Side chains at the interface of a minibinder and 4a-hydroxytetrahydrobiopterin dehydratase

The surface that the binder covered on its target, 4a-hydroxytetrahydrobiopterin dehydratase, consisted of a helix with several nonpolar side chains, the edge of a beta sheet beside it, and loops bearing aromatic and charged residues. All structures here were predicted, and every outcome was computed from them rather than measured.

The target sequence was: MSTAKEYPALPDEEVAERLKQELPGWYLEGRWIRRKFNTDGWPTTLMLVNTIAYLAEAAWHHPDLEVTWGKVWVKLRTHAAGGITEKDFTLARQIEQSVLWRPDESSPLDGTPNKWVRGGSKE

The starting binder, 68 residues long, was: SAGEPPPTEEELEAAMREAEVPKQQLLALYAAMGISEDMYTMTLEEAKDDDTGNLQFRIRIEFAEKDQ

Predicted starting complex, target first:
């Protein structure tokens, strides 16, 4: 069993550059990396929050959320480090991949015919 | 606001009611997943809809600053 690892806060310039390269749609603001997701009402919004909560619990790293009809803002930082760490990037990638996943053209899965979770523009 | 009067008490109460049911559903969801109540707070925050500008309430879920 490995010991707990410490991940230092990354400089803001590095965070901003990595977001552009790795997580388009996420942005650095006020010592958080942030992401907005749009849906079409409360049922999809609740499913979205449930998915994020599942991933956060499995990762043992919990974002702050702001939730309203048809919108979820996700905010990540590492409180112990006082900033953004590799933990935040790792969970952000998993959230992005999971909540925006749709079957591609080659898939035997049809994908939902309904409006679904979409990435939104930043605030 | 200029050009728009402040929300009436009825409008404010309606916006709060729109958010209260889903807030209770999220509380129940977190409880069902076993996420400890002392790890987070869940509150309503008055805001405006990004698209329409109408009054709404956002559910803020904030996790404790404790080391994890």
């Amino acid at each position: 069993m490995s010991t707990a690892k410490e991940y230092p806060a990354l400089p803001d310039e590095e965070v901003a550059e990595r977001l552009k390269q790795e997580l388009p749609g996420w942005y650095l603001e006020g010592r958080w990396i942030r992401r907005k997701f749009n849906t079409d009402g409360w049922p999809t919004t609740l499913m979205l929050v449930n998915t994020i909560a599942y991933l956060a619990e499995a990762a043992w790293h919990h974002p702050d959320l702001e939730v309203t009809w048809g919108k979820v803002w996700v905010k990540l930082r590492t409180h112990a480090a006082g900033g953004i760490t590799e933990k935040d990037f790792t969970l952000a990638r998993q959230i992005e991949q999971s909540v925006l996943w749709r079957p591609d053209e080659s898939s035997p899965l049809d994908g939902t015919p309904n409006k679904w979770v979409r990435g939104g523009s930043k605030e | 606001s200029a050009g728009e009067p402040p929300p009436t008490e009825e409008e404010l109460e309606a916006a709060m009611r729109e958010a209260e049911v889903p807030k209770q559903q999220l509380l129940a969801l977190y409880a069902a997943m076993g996420i400890s109540e002392d790890m987070y707070t869940m509150t309503l925050e008055e805001a405006k809809d990004d698209d329409t500008g109408n009054l709404q309430f956002r559910i803020r879920i904030e996790f404790a600053e404790k080391d994890q």

The binder's first helix lay against the target helix, while its second strand paired with the edge of the target sheet. Each trial altered the working design, meaning the best one so far, and was compared with it.

The first trial, I59L+E65S, had a strongly negative predicted effect. In the second strand, leucine kept the backbone hydrogen bond to target V67 but leaned on that residue instead of target W42. In the loop beyond, serine hardly reached target H79, where glutamate had rested. Either loss could have mattered.

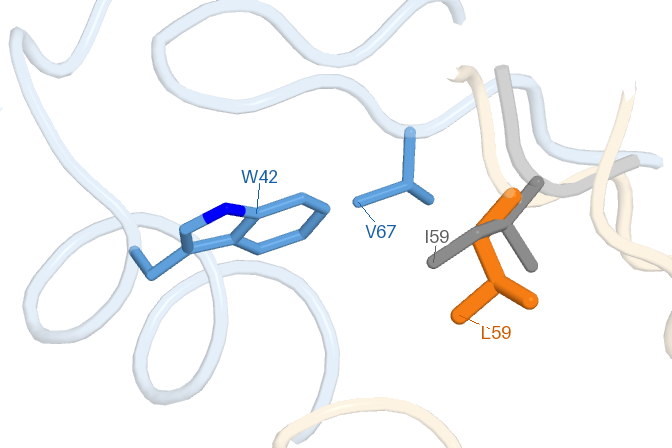
I59L near target W42 and V67, with the old side chain gray, the new one orange and target residues blue, as in all close-ups. In every panel, a dashed line is a polar contact in that particular model; the text follows the consensus of the predictions, so the two can differ.

Next came L29S, and the predicted effect was strongly positive. Leucine, in the first helix, had only grazed target L46 and N50, whereas serine made a hydrogen bond to N50. Binder P22 also gained contact with target L46, and binder I35 with target E57. A small hydroxyl side chain probably suited the polar amide of N50 better than a bulky hydrocarbon did. This became the working design.

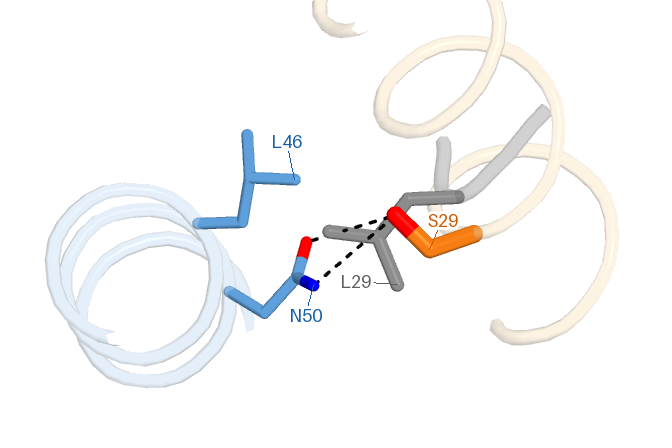
L29S beside target L46 and N50.

At the same position, S29H gave a negative predicted effect. Histidine lay against target N50 without the hydrogen bond, and binder M33 lost its own contact with N50. Merely touching the asparagine was apparently no replacement for serine's fit, and serine stayed.

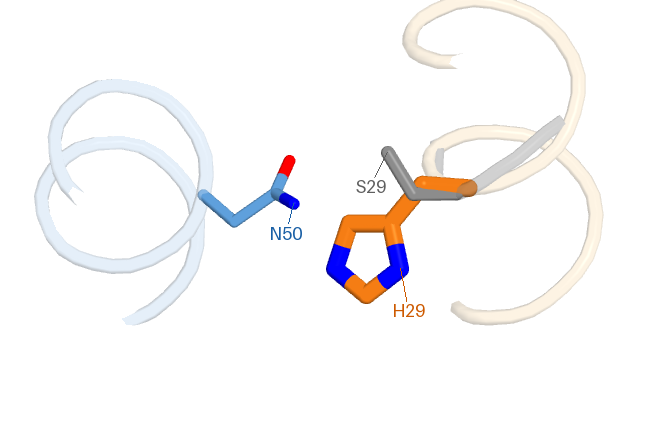
S29H beside target N50.

For R58M, the predicted effect was positive. This second-strand arginine had formed a salt bridge with target E66. Methionine gave that up but still lay across target E66 and T68, suggesting that the position needed a flexible chain to cover the sheet more than it needed a charge. R58M joined L29S in the working design.

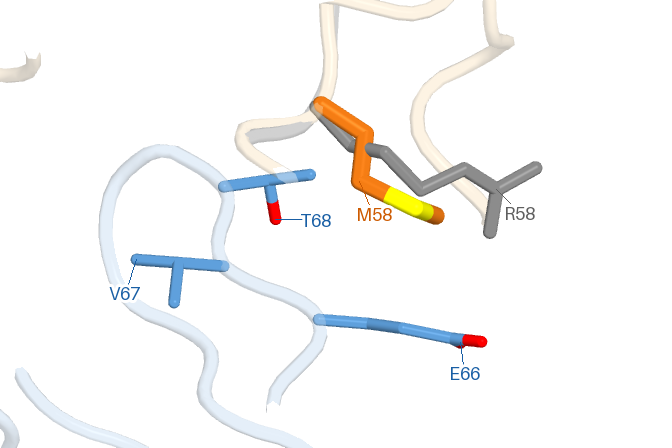
R58M with target E66, V67 and T68.

The pair D50E+F63Y left the prediction essentially unchanged. Glutamate in the binder's acidic loop preserved the salt bridge to target K36. In the second strand, tyrosine, like phenylalanine, rested on target H62 and made a backbone hydrogen bond to target D64. Both substitutions conserved the existing chemistry, and neither was kept.

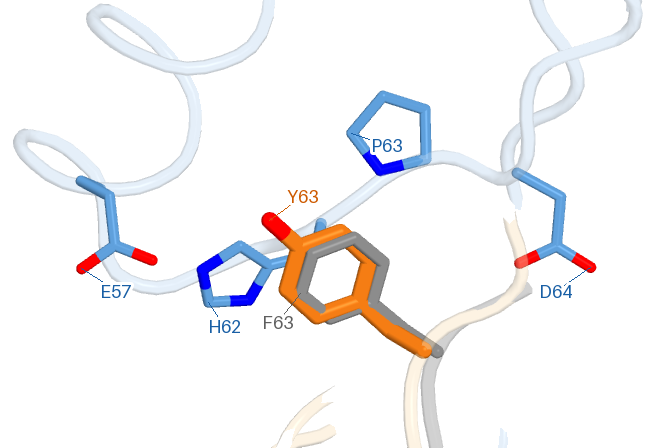
F63Y among target E57, H62, P63 and D64.

With S29E+I61W, the predicted effect was strongly negative. Glutamate still hydrogen-bonded to target N50, and tryptophan retained the strand pairing with target L65 while reaching target V49 and A53. However, binder M33 and I35 lost contact with target N50 and E57, respectively. The larger side chains may have wedged the helices apart, though their separate effects were unresolved.

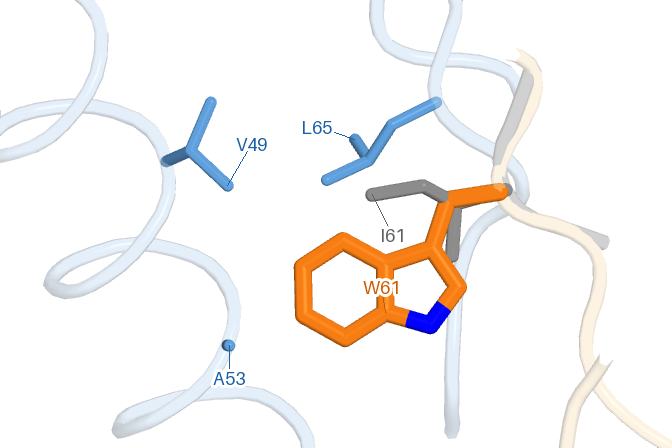
I61W with target V49, A53 and L65.

L26Y+I61M had a negative predicted effect. Tyrosine in the first helix kept leucine's contacts with target L46 and V49 and added target V67. Methionine in the strand added target V49, while binder P22 came away from target L46. Extra bulk in this nonpolar region perhaps disturbed the fit even as it touched more residues.

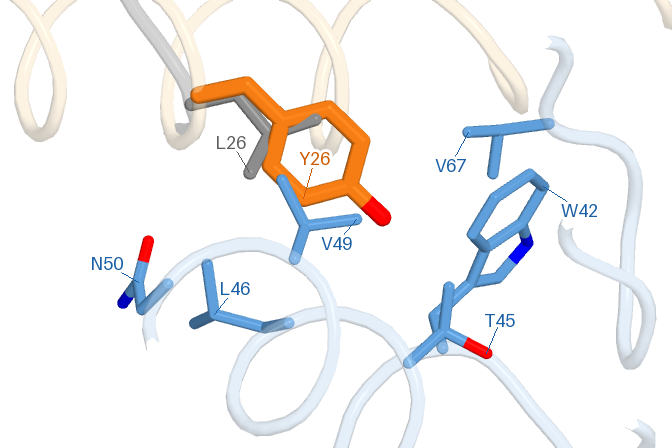
L26Y among target W42, T45, L46, V49, N50 and V67.

The predicted effect of M39W was neutral. Methionine in this binder loop had rested against target W60, and tryptophan found no lasting partner. That contact therefore seemed dispensable, but with nothing gained, methionine remained.

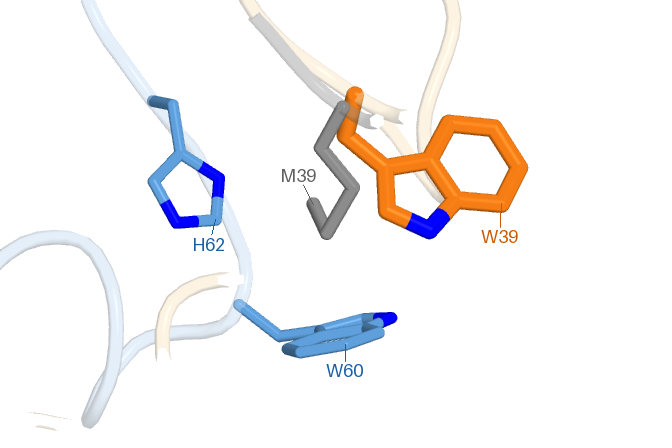
M39W near target W60 and H62.

Y30K produced a large negative predicted effect. Tyrosine in the first helix had covered target A53, which lysine only brushed. Binder Q25 and L26 picked up contacts with target W42, while binder P22 and Q25 left target L46 and binder I59 left W42. The ring probably helped seat the helix on a nonpolar patch that was ill suited to a flexible, charged chain.

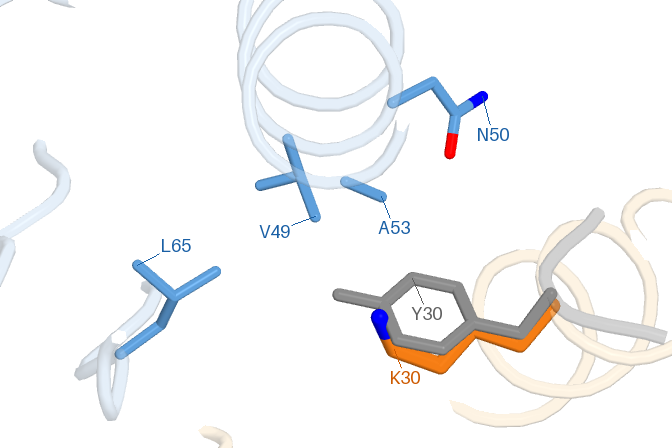
Y30K with target V49, N50, A53 and L65.

In the trial of M33T+I61E, the predicted effect was negative. Methionine had stretched from the binder helix to target N50, A53 and Y54, and the shorter threonine held none of them. Glutamate maintained the strand pairing with target L65 but brought a negative charge close to target D64. Lost packing and charge repulsion were both plausible causes.

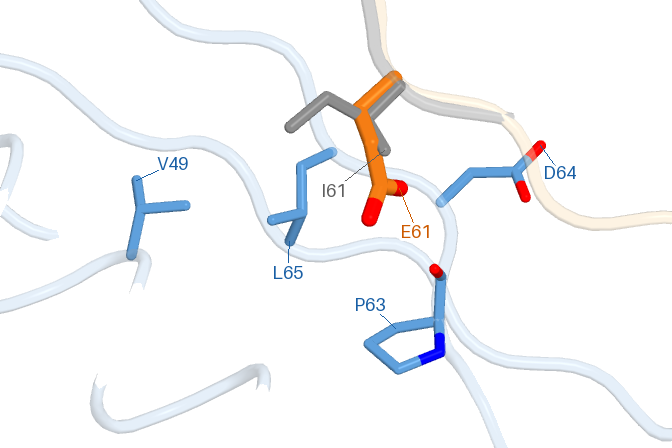
I61E near target V49, P63, D64 and L65.

Then came F57P+D67Y, with a positive predicted effect. Binder position 57, in the second strand, only skimmed target V67 and T68 with either side chain. In the binder's tail, aspartate had scarcely reached target W60, whereas tyrosine lay against target W60 and H62 and formed backbone hydrogen bonds with H62. Binder E65 also gained a hydrogen bond to target H79. An aromatic anchor for the tail was an attractive explanation, but neither substitution was tested alone. Both entered the working design.

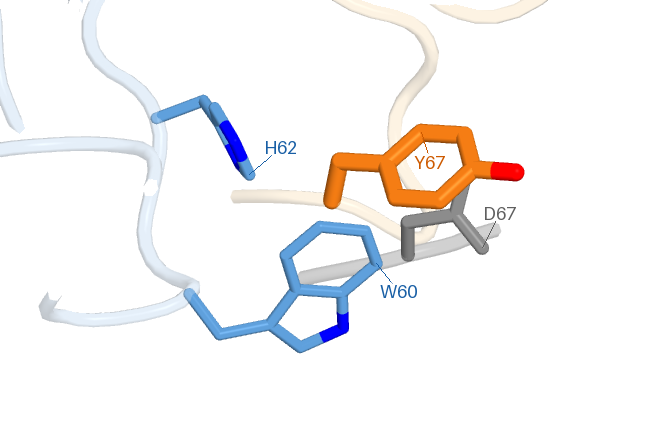
D67Y beside target W60 and H62.

On its own, D50E made no appreciable difference to the prediction. Either acid in this loop formed salt bridges with target K36 and K71 and touched target W73. Charge appeared to matter more than length, and aspartate was retained.

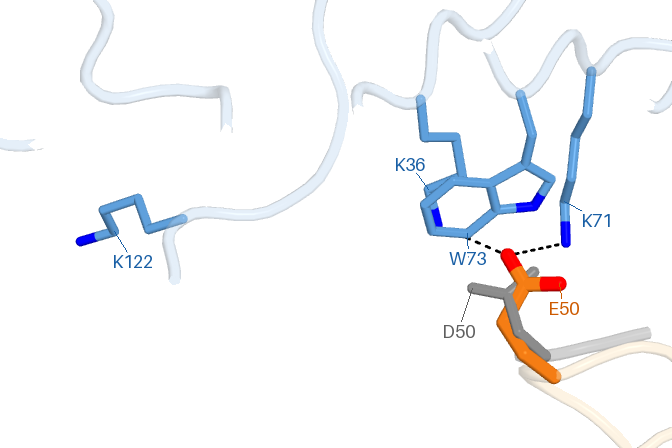
D50E with target K36, K71, W73 and K122.

For Q68I, the predicted effect was neutral. The binder's terminal glutamine had touched target W32 and hydrogen-bonded to target H62, D64 and R77. Isoleucine lost these interactions but kept the backbone hydrogen bond to target H79 and settled against that residue. The contacts did not explain why so much could be given up so cheaply. Glutamine stayed.

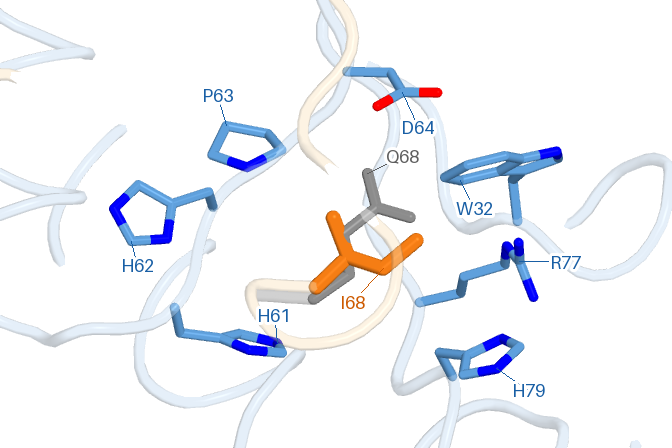
Q68I among target W32, H62, D64, R77 and H79.

D49E+R60E was negative in its predicted effect. In the first strand, the longer acid lost the salt bridge to target K71. In the second, charge reversal replaced a salt bridge to target E66 with two neighboring acids, although it also removed a positive charge from beside target K75. Binder D50 lost its hold on target K36 and W73 as well. Poorer charge pairing at either site could have been responsible.

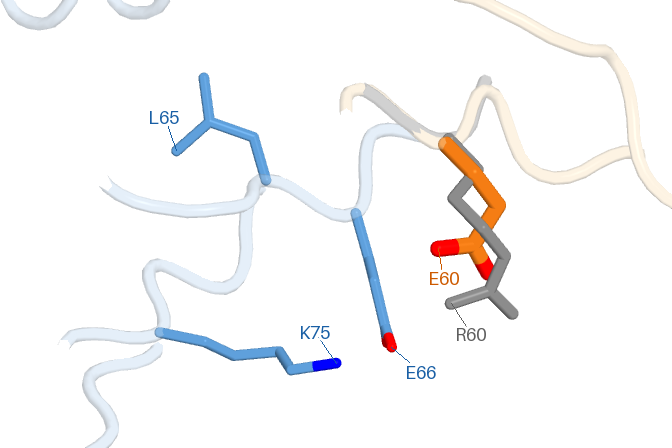
R60E near target L65, E66 and K75.

With R60P, the predicted effect was strongly negative. Arginine had paired with target E66, but the proline variant could not be placed reliably on the target, so its contacts were unknown. Proline lacks a backbone amide hydrogen and restricts the chain, and it may have distorted the strand between binder I59 and I61, which both bonded to the target backbone. The proline accepted at binder position 57 lay outside that stretch.

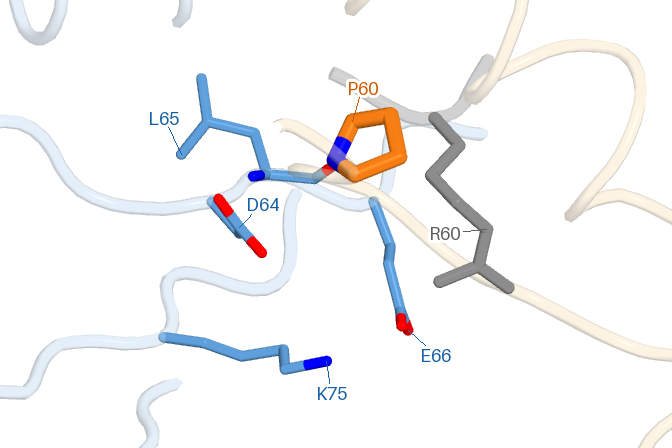
R60P laid onto the earlier design's pose, with target D64, L65, E66 and K75.

P22M had a negligible predicted effect. Methionine in the first helix touched target W42 and L46, just as proline had, and binder E18 and A19 now reached W42 too. These peripheral contacts apparently added little, and the substitution was not carried forward.

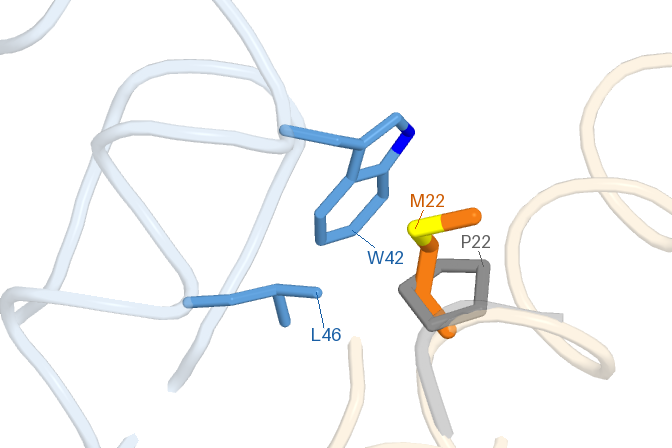
P22M beside target W42 and L46.

I35V left the prediction about where it was. The shorter loop side chain largely withdrew from target E57, while binder Y30 lost contact with target V49 and binder M33 with target N50. The interface seemed to tolerate this loosening, and the working design stood.

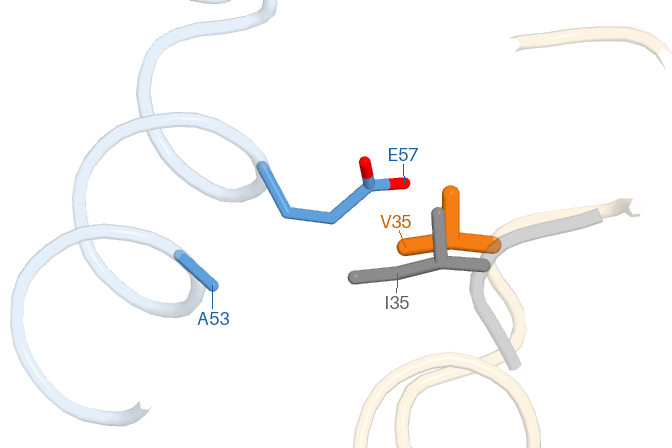
I35V near target A53 and E57.

The best design overall carried L29S+F57P+R58M+D67Y. Relative to the start, the combined predicted effect was strongly positive, and the interface was modelled with confidence.

Its sequence was: SAGEPPPTEEELEAAMREAEVPKQQLLASYAAMGISEDMYTMTLEEAKDDDTGNLQPMIRIEFAEKYQ

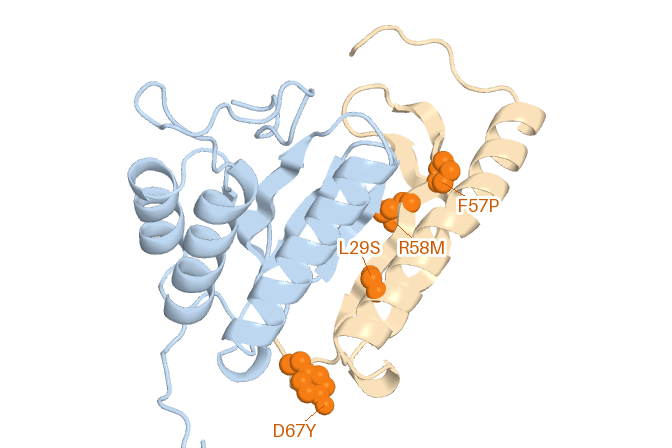
The whole final complex, with the target pale blue, the binder pale orange and the side chains that differ from the start as orange spheres.

Against the target helix, the predictions favored a nonpolar face, with binder L26, Y30 and M33 covering target L46, V49 and A53, and a small hydrogen-bonding serine at binder position 29 facing target N50. Along the sheet edge, they favored isoleucines at binder positions 59 and 61, paired through the backbone with target V67 and L65, together with methionine at 58 and arginine at 60 beside target E66. The preferred design also set acids at binder positions 49 to 51 against target K36 and K71, and binder Y67, introduced together with P57, against target W60 and H62.

Binder positions 22, 35, 39, 50, 63 and 68 tolerated the substitutions tried. The predictions argued against leucine or histidine at binder position 29, lysine at 30 and proline at 60. Less certainly, because the evidence came from paired substitutions, they also argued against extra bulk at binder positions 26 and 61, a short side chain at 33, leucine at 59, and new acids facing target D64 and E66.